The target is a PPR protein from the Solanaceae, possibly a single domain of it, with the sequence: MSLFNKLERKTEFIDITSYNIIINGLCKNGELDKAHAIFQKLSSMGLLPDVRTYTTMITGFCLQGLLDEAKDMLRKMEGDNCLPNNVTYNVIVQGYLRCRKLNEMVTFMNEMTGKGFSFDATTTKLLVKEISENPSILEMIPELHTEKKK

The starting design is a 94-residue minibinder with the sequence: SPEEREAARAKLLAEIIAALREPKLPKAIAFELFRTARKVAKRSKLRDFVEKVLDELLEDVLARHDSSPIKNSPESKRKIAAEKKAFQEKLARE

Structure prediction before any mutation:
Amino acid sequence: MSLFNKLERKTEFIDITSYNIIINGLCKNGELDKAHAIFQKLSSMGLLPDVRTYTTMITGFCLQGLLDEAKDMLRKMEGDNCLPNNVTYNVIVQGYLRCRKLNEMVTFMNEMTGKGFSFDATTTKLLVKEISENPSILEMIPELHTEKKK
Amino acid sequence: SPEEREAARAKLLAEIIAALREPKLPKAIAFELFRTARKVAKRSKLRDFVEKVLDELLEDVLARHDSSPIKNSPESKRKIAAEKKAFQEKLARE
């Protein structure tokens, strides 16, 4: 009874930053199901996921090749009024590049460019490797134009 | 090691340069590649050589995507020079 109460009080002090660390560790250890279960319970713990929480889950899905789940998480964060940032988009584009899902990757490239985001070094390295190995993919990537004025 | 990091930088720079020579490379992708290449080159022993190559490639990329009805016109050349200058100034601020 007393030990159980002490453990409950300790978990009451665990904030979203601490859960982000736990979720990230589980994802990197290949324990995605456990990370996802914690993520789903955050609201019942009185905690709101932040951009880092969603981006960590997206990374976990991408590492397992679960691209549909990664996409669903991206749309969930938008629906929860948590806007994806440049890191979020680079992570999901890298996931699609690693899985050679180039047609679907173009969708995220268009969104990314339209929001003024840019590739990081890791995304660039993956893309130039794919171009070197299969130059014909350039015919599948549409011209990226973002028209910001009328 | 420092030697391994320099070798990795040189390899990435060579790969970026090769990609920038692809004739069907979209302009927005080319600009992202230029941004990365200049960042990597800044830390490389090959900086001066790479920056010269990138300067020439930027003109070539902009010329490939020039929509002017008359190629190499004075207006087309002025537009390309202005766009090159604007992009280089943006990179210098980053």

The site lies toward the target's C-terminus. A target helix presents A121, T124, K125, L127, V128 and I131 to helices 1 and 2 of the binder, and helix 2 also reaches the target loop residues S118, F119 and L144. The loop joining these binder helices meets target L138, E139 and I141. All residues numbered above 100 belong to the target, and all others to the binder.

Both the structures and the changes in binding are computed by a model, and neither has been measured. Each trial makes one mutation in the parent, the best design up to that point.

The first trial, S67→K, alters a loop serine that has no lasting contact with the target. Predicted binding is about unchanged, and the parent is kept. The variant's placement is uncertain, but a position away from the site plausibly matters little.

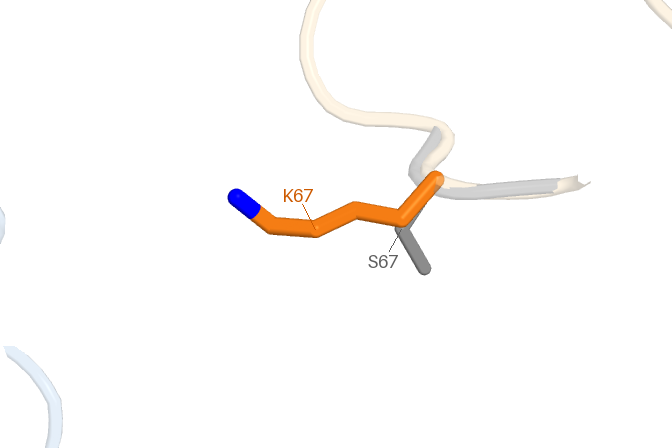
S67→K is laid onto the parent's pose, with the old side chain gray and the new one orange; target residues, blue in the close-ups, are too distant to appear here. These views use one predicted model apiece and draw its polar contacts as dashes; the description keeps to bonds found in a majority of the models.

P26→W replaces the proline of the connecting loop, which rests against target I141. Predicted affinity falls, and the model cannot settle on a bound arrangement. Proline restricts the backbone, so its loss may loosen the loop in a way that a larger hydrophobic surface cannot offset.

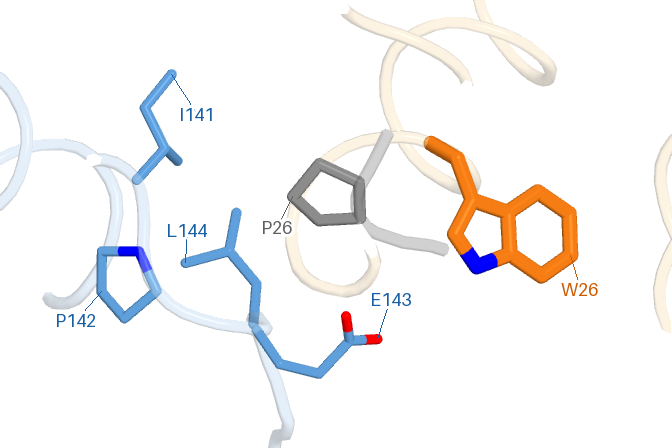
P26→W is overlaid on the parent's pose beside target I141, P142, E143 and L144.

In helix 1, L12→F changes a leucine lying against target K125. The variant is a better predicted binder and becomes the parent. F12 keeps K125 and adds T124, while in the loop L25 gains contact with L138 and P26 with L144. The broad ring probably covers the threonine methyl group and the lysine's hydrocarbon stem more fully than leucine can.

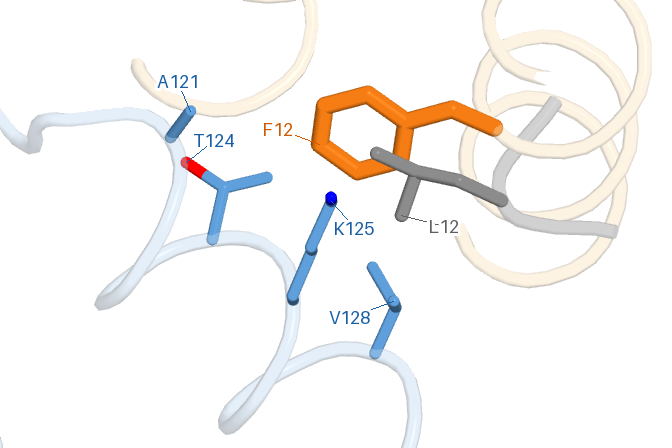
L12→F is shown with target A121, T124, K125 and V128.

L25→F makes the same substitution at the loop leucine that now touches target L138. Predicted binding is much weaker. No reliable pose emerges, so it is only an inference that the rigid ring fits poorly between the loop and the target.

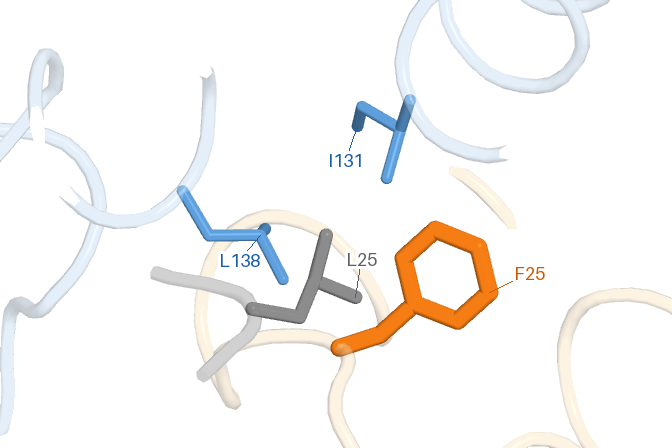
L25→F appears beside target I131 and L138.

In helix 2, I29→S exchanges an isoleucine that sits against target M109 and L127. Predicted affinity falls sharply, and the binding geometry becomes uncertain. A small polar serine would probably leave this hydrophobic patch poorly covered.

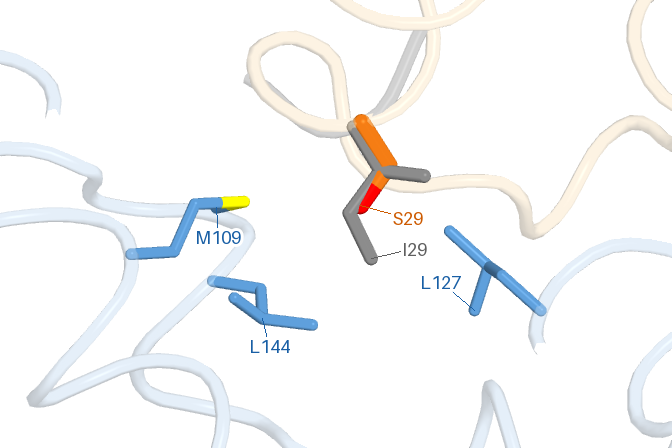
I29→S is superimposed on the parent's pose with target M109, L127 and L144.

E32→K reverses the charge of a helix 2 glutamate that lies along target S118 and F119 and hydrogen-bonds to the F119 backbone. The variant comes out far behind in the prediction and cannot be placed with confidence. A carboxylate can accept a hydrogen bond from a backbone amide, whereas lysine's ammonium group cannot, which may explain the loss.

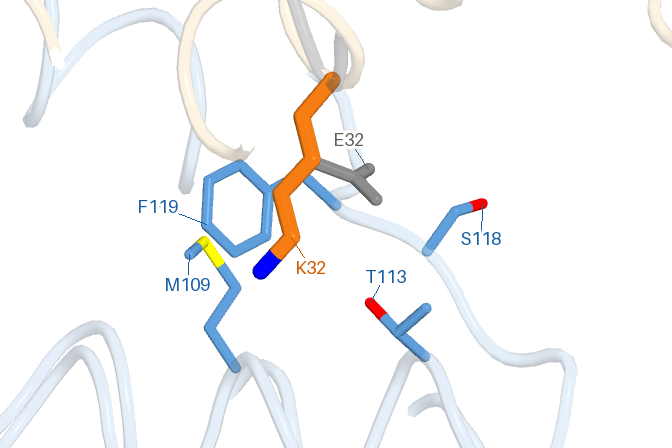
E32→K is laid onto the parent's pose near target M109, T113, S118 and F119.

P26→A returns to the loop proline, which contacts target L144 in the present parent. This variant is predicted to bind worse, and its pose is unresolved. Since a small side chain fares poorly here just as a large one does, the likely cause is loss of the proline ring itself.

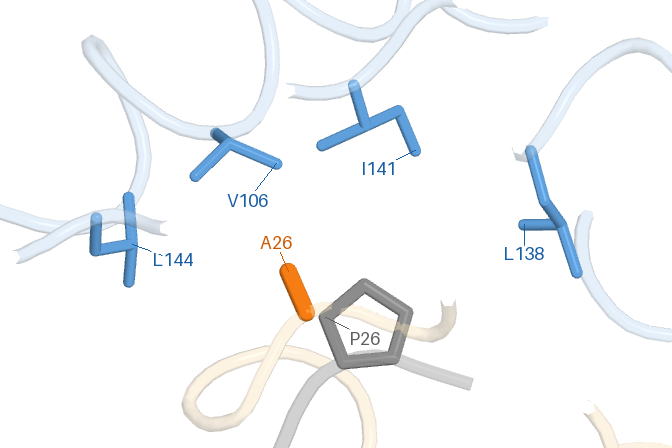
P26→A is drawn with target V106, L138, I141 and L144.

Earlier in the same loop, E22→R replaces a glutamate that touches target I131 and L138. Predicted affinity rises greatly, and R22 is carried forward with F12. The arginine keeps both contacts and extends to P135. Elsewhere, K24 trades its packing against E139 for a salt bridge and I29 gains F119, while A19 loses I131 and L25 loses L138. The longer side chain may suit this nonpolar surface, and removing a negative charge near E139 may favor the salt bridge.

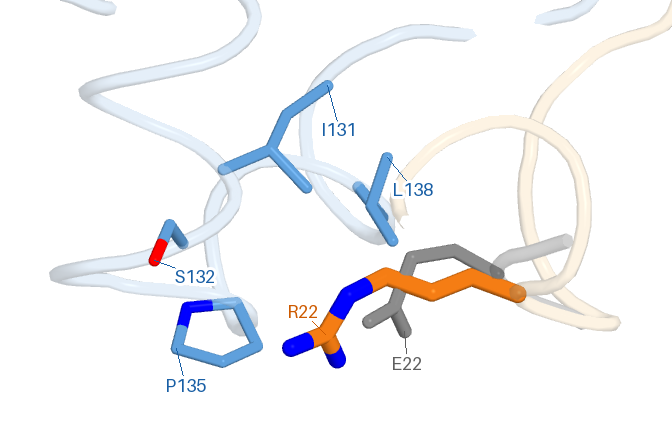
E22→R is shown among target I131, S132, P135 and L138.

K90→W changes a helix 4 lysine with no persistent target contact. The result is a much poorer predicted binder. W90 only grazes target K148, R35 gains a hydrogen bond to S118, and R22 loses I131. These modest shifts do not explain so large an effect.

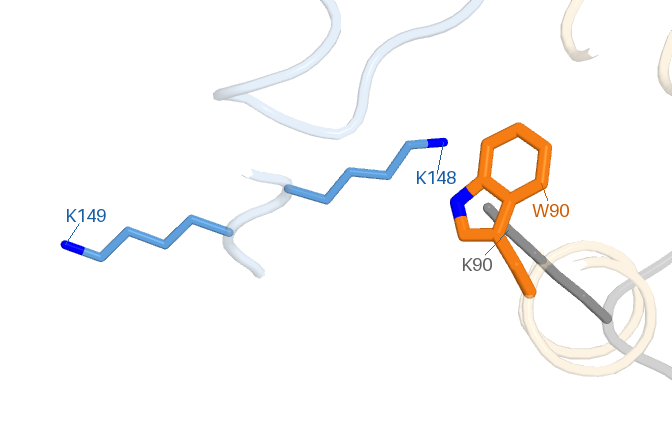
K90→W appears with target K148 and K149.

E32→V puts a short, branched side chain in place of the glutamate that engages target S118 and F119. Predicted binding is far weaker. Valine still touches F119 but loses S118 and the backbone hydrogen bond; I29 also parts from F119 and L144, although L33 gains L127. Taken with the lysine variant, this suggests that position 32 needs a hydrogen-bond acceptor with enough reach.

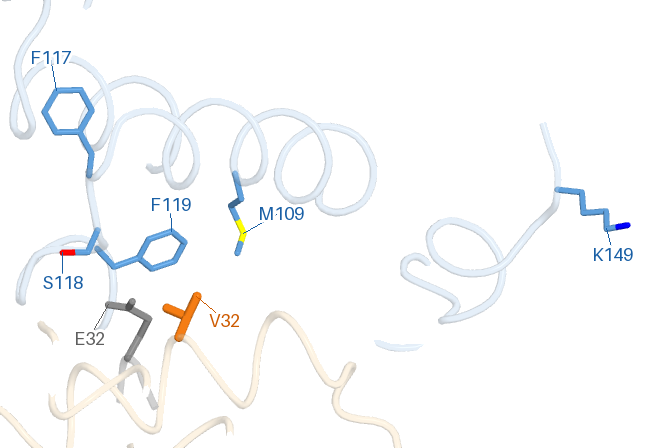
E32→V is drawn with target M109, F117, S118, F119 and K149.

P26→M substitutes a flexible hydrophobic residue for the proline, now resting on target I141 again. Predicted affinity drops steeply, with no dependable bound structure. Replacements of very different size and shape have all lost ground, consistent with proline holding the loop in a useful conformation.

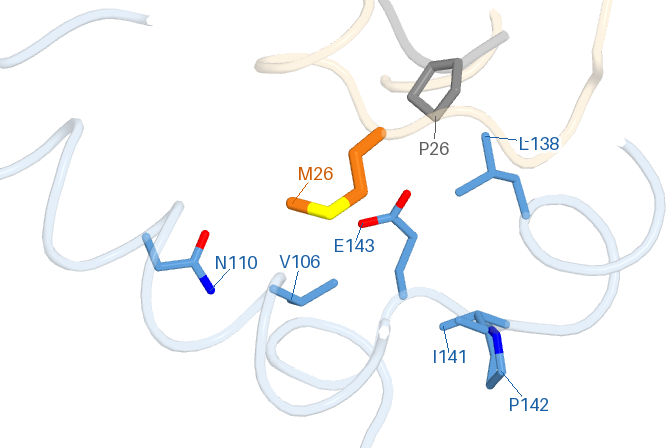
P26→M is shown with target V106, N110, L138, I141, P142 and E143.

T36→L alters a helix 2 threonine that fits against target A121 and T124 and hydrogen-bonds to the latter. The variant is predicted to bind much worse, and its position on the target is unclear. Leucine lacks the hydroxyl and may be too bulky where the helices approach closely.

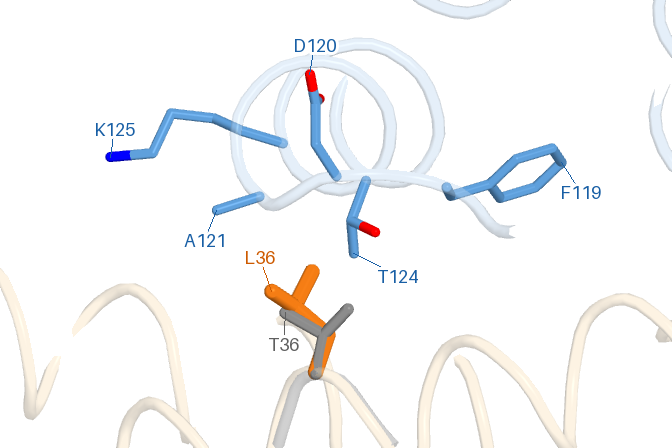
T36→L is overlaid on the parent's pose with target F119, D120, A121, T124 and K125.

Near the start of helix 2, A28→S adds a hydroxyl to an alanine that touches target L144. Predicted binding is stronger, and S28 joins F12 and R22 in the parent. Still resting on L144, the serine hydrogen-bonds to that residue's backbone, and to E143 through both its own backbone and its side chain. P26 gains P142 and E143, and F12 gains A121. Serine appears to satisfy polar groups on the target loop while adding little bulk.

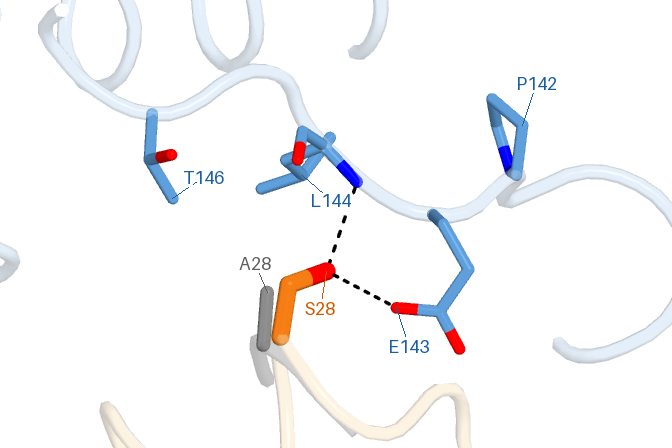
A28→S appears beside target P142, E143, L144 and T146.

Q88→L replaces a helix 4 glutamate that does not consistently reach the target. Predicted affinity stays about level, so the parent stands. The leucine makes no stable contact either, which probably accounts for the neutral result.

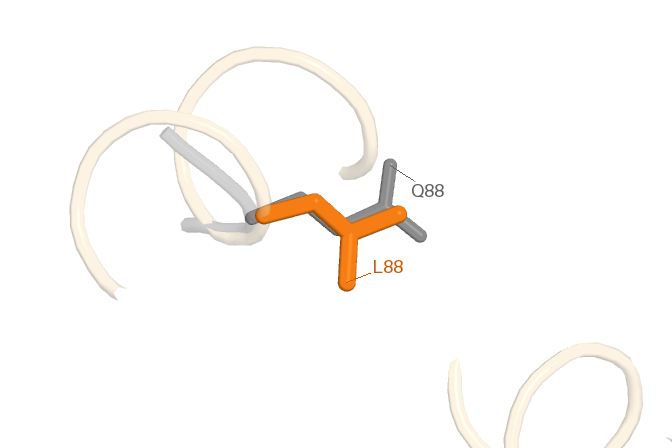
Q88→L is shown with no target residue near enough to draw.

L33→K introduces a charge at a helix 2 leucine lying against target T124 and V128. The variant falls far behind in the prediction, and the model finds no convincing way to seat it. The likely cost is burying a charged group against a largely nonpolar helix face.

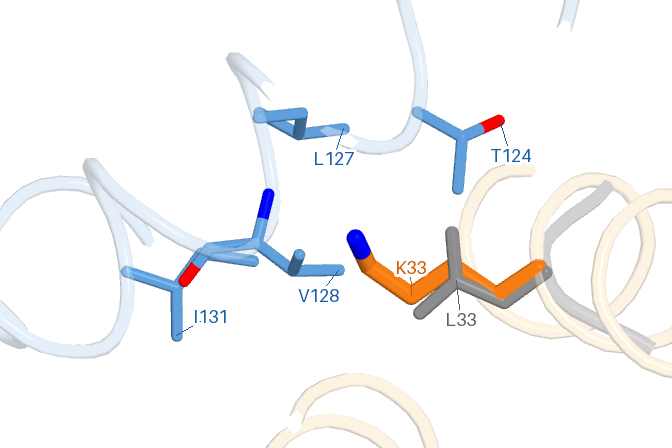
L33→K is superimposed on the parent's pose with target T124, L127, V128 and I131.

K27→Q changes a helix 2 lysine whose backbone hydrogen-bonds to target E143. The variant is a poorer predicted binder. Glutamine keeps that bond, so the contacts do not explain the decline, though a longer-range attraction between the lysine and the acidic E143 may be lost.

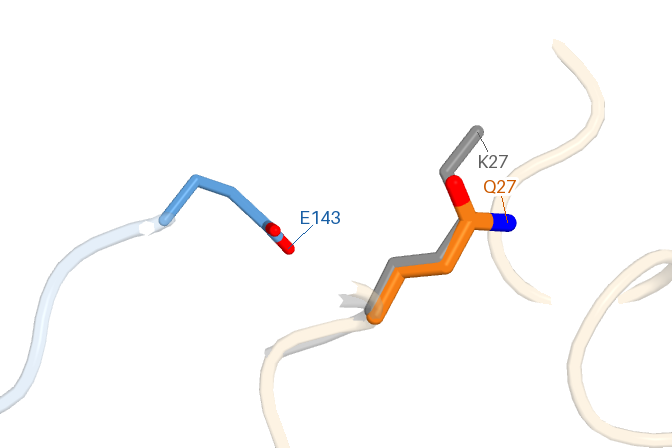
K27→Q is drawn with target E143.

N72→G removes the side chain of a loop asparagine outside the interface. Predicted binding is essentially the same, and the mutation is not retained. Glycine likewise forms no lasting contact, so any added flexibility seems to matter little here.

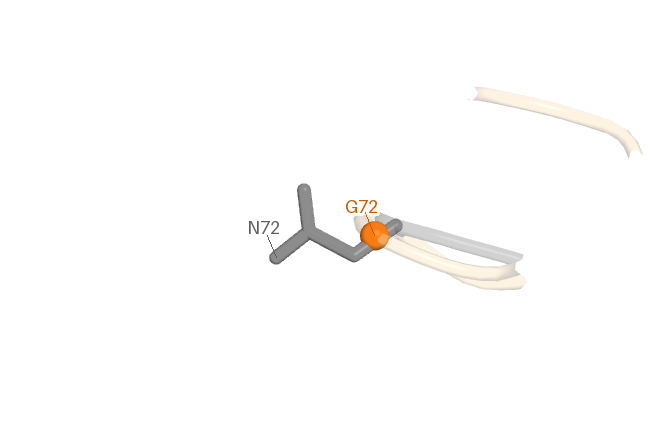
N72→G is shown without target residues, none being close enough.

The best design overall carries L12→F/E22→R/A28→S. It is predicted to bind far better than the starting design, and its interface is modelled with confidence. Its sequence is: SPEEREAARAKFLAEIIAALRRPKLPKSIAFELFRTARKVAKRSKLRDFVEKVLDELLEDVLARHDSSPIKNSPESKRKIAAEKKAFQEKLARE

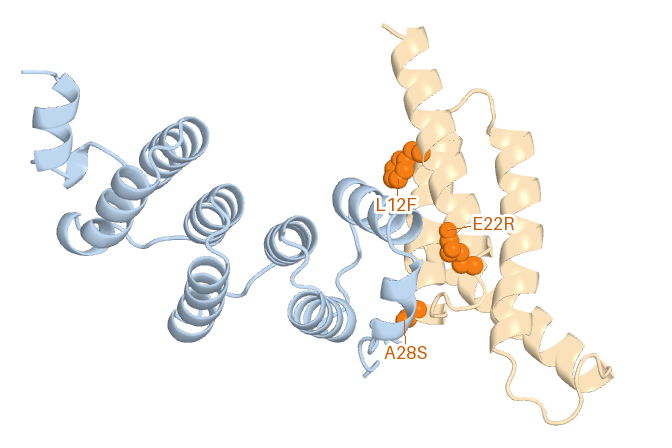
The whole final complex shows the target in pale blue and the binder in pale orange, with the side chains of L12→F/E22→R/A28→S as orange spheres.

Against this target, the predictions favor a hydrophobic center bordered by well-placed hydrogen bonds. Binder I29 and L33 provide the center, the first meeting target F119, I141 and L144 and the second T124 and V128. An aromatic residue at position 12 covers A121, T124 and K125, with I16 and A19 alongside. The preferred polar residues are glutamate at 32 for the F119 backbone, threonine at 36 for T124, and serine at 28 for E143 and the L144 backbone. In and beside the connecting loop, the predictions favor proline at 26, leucine over phenylalanine at 25, and long, positively charged side chains: R22 across P135 and L138, K24 paired with E139, and K27 near E143.

The predictions disfavor polar or charged residues in the hydrophobic center, loss of the hydrogen-bonding groups at 32 and 36, and replacement of the loop proline. The mutations tried away from the site bring no predicted gain, and tryptophan at 90 shows that such changes can still carry a large predicted cost.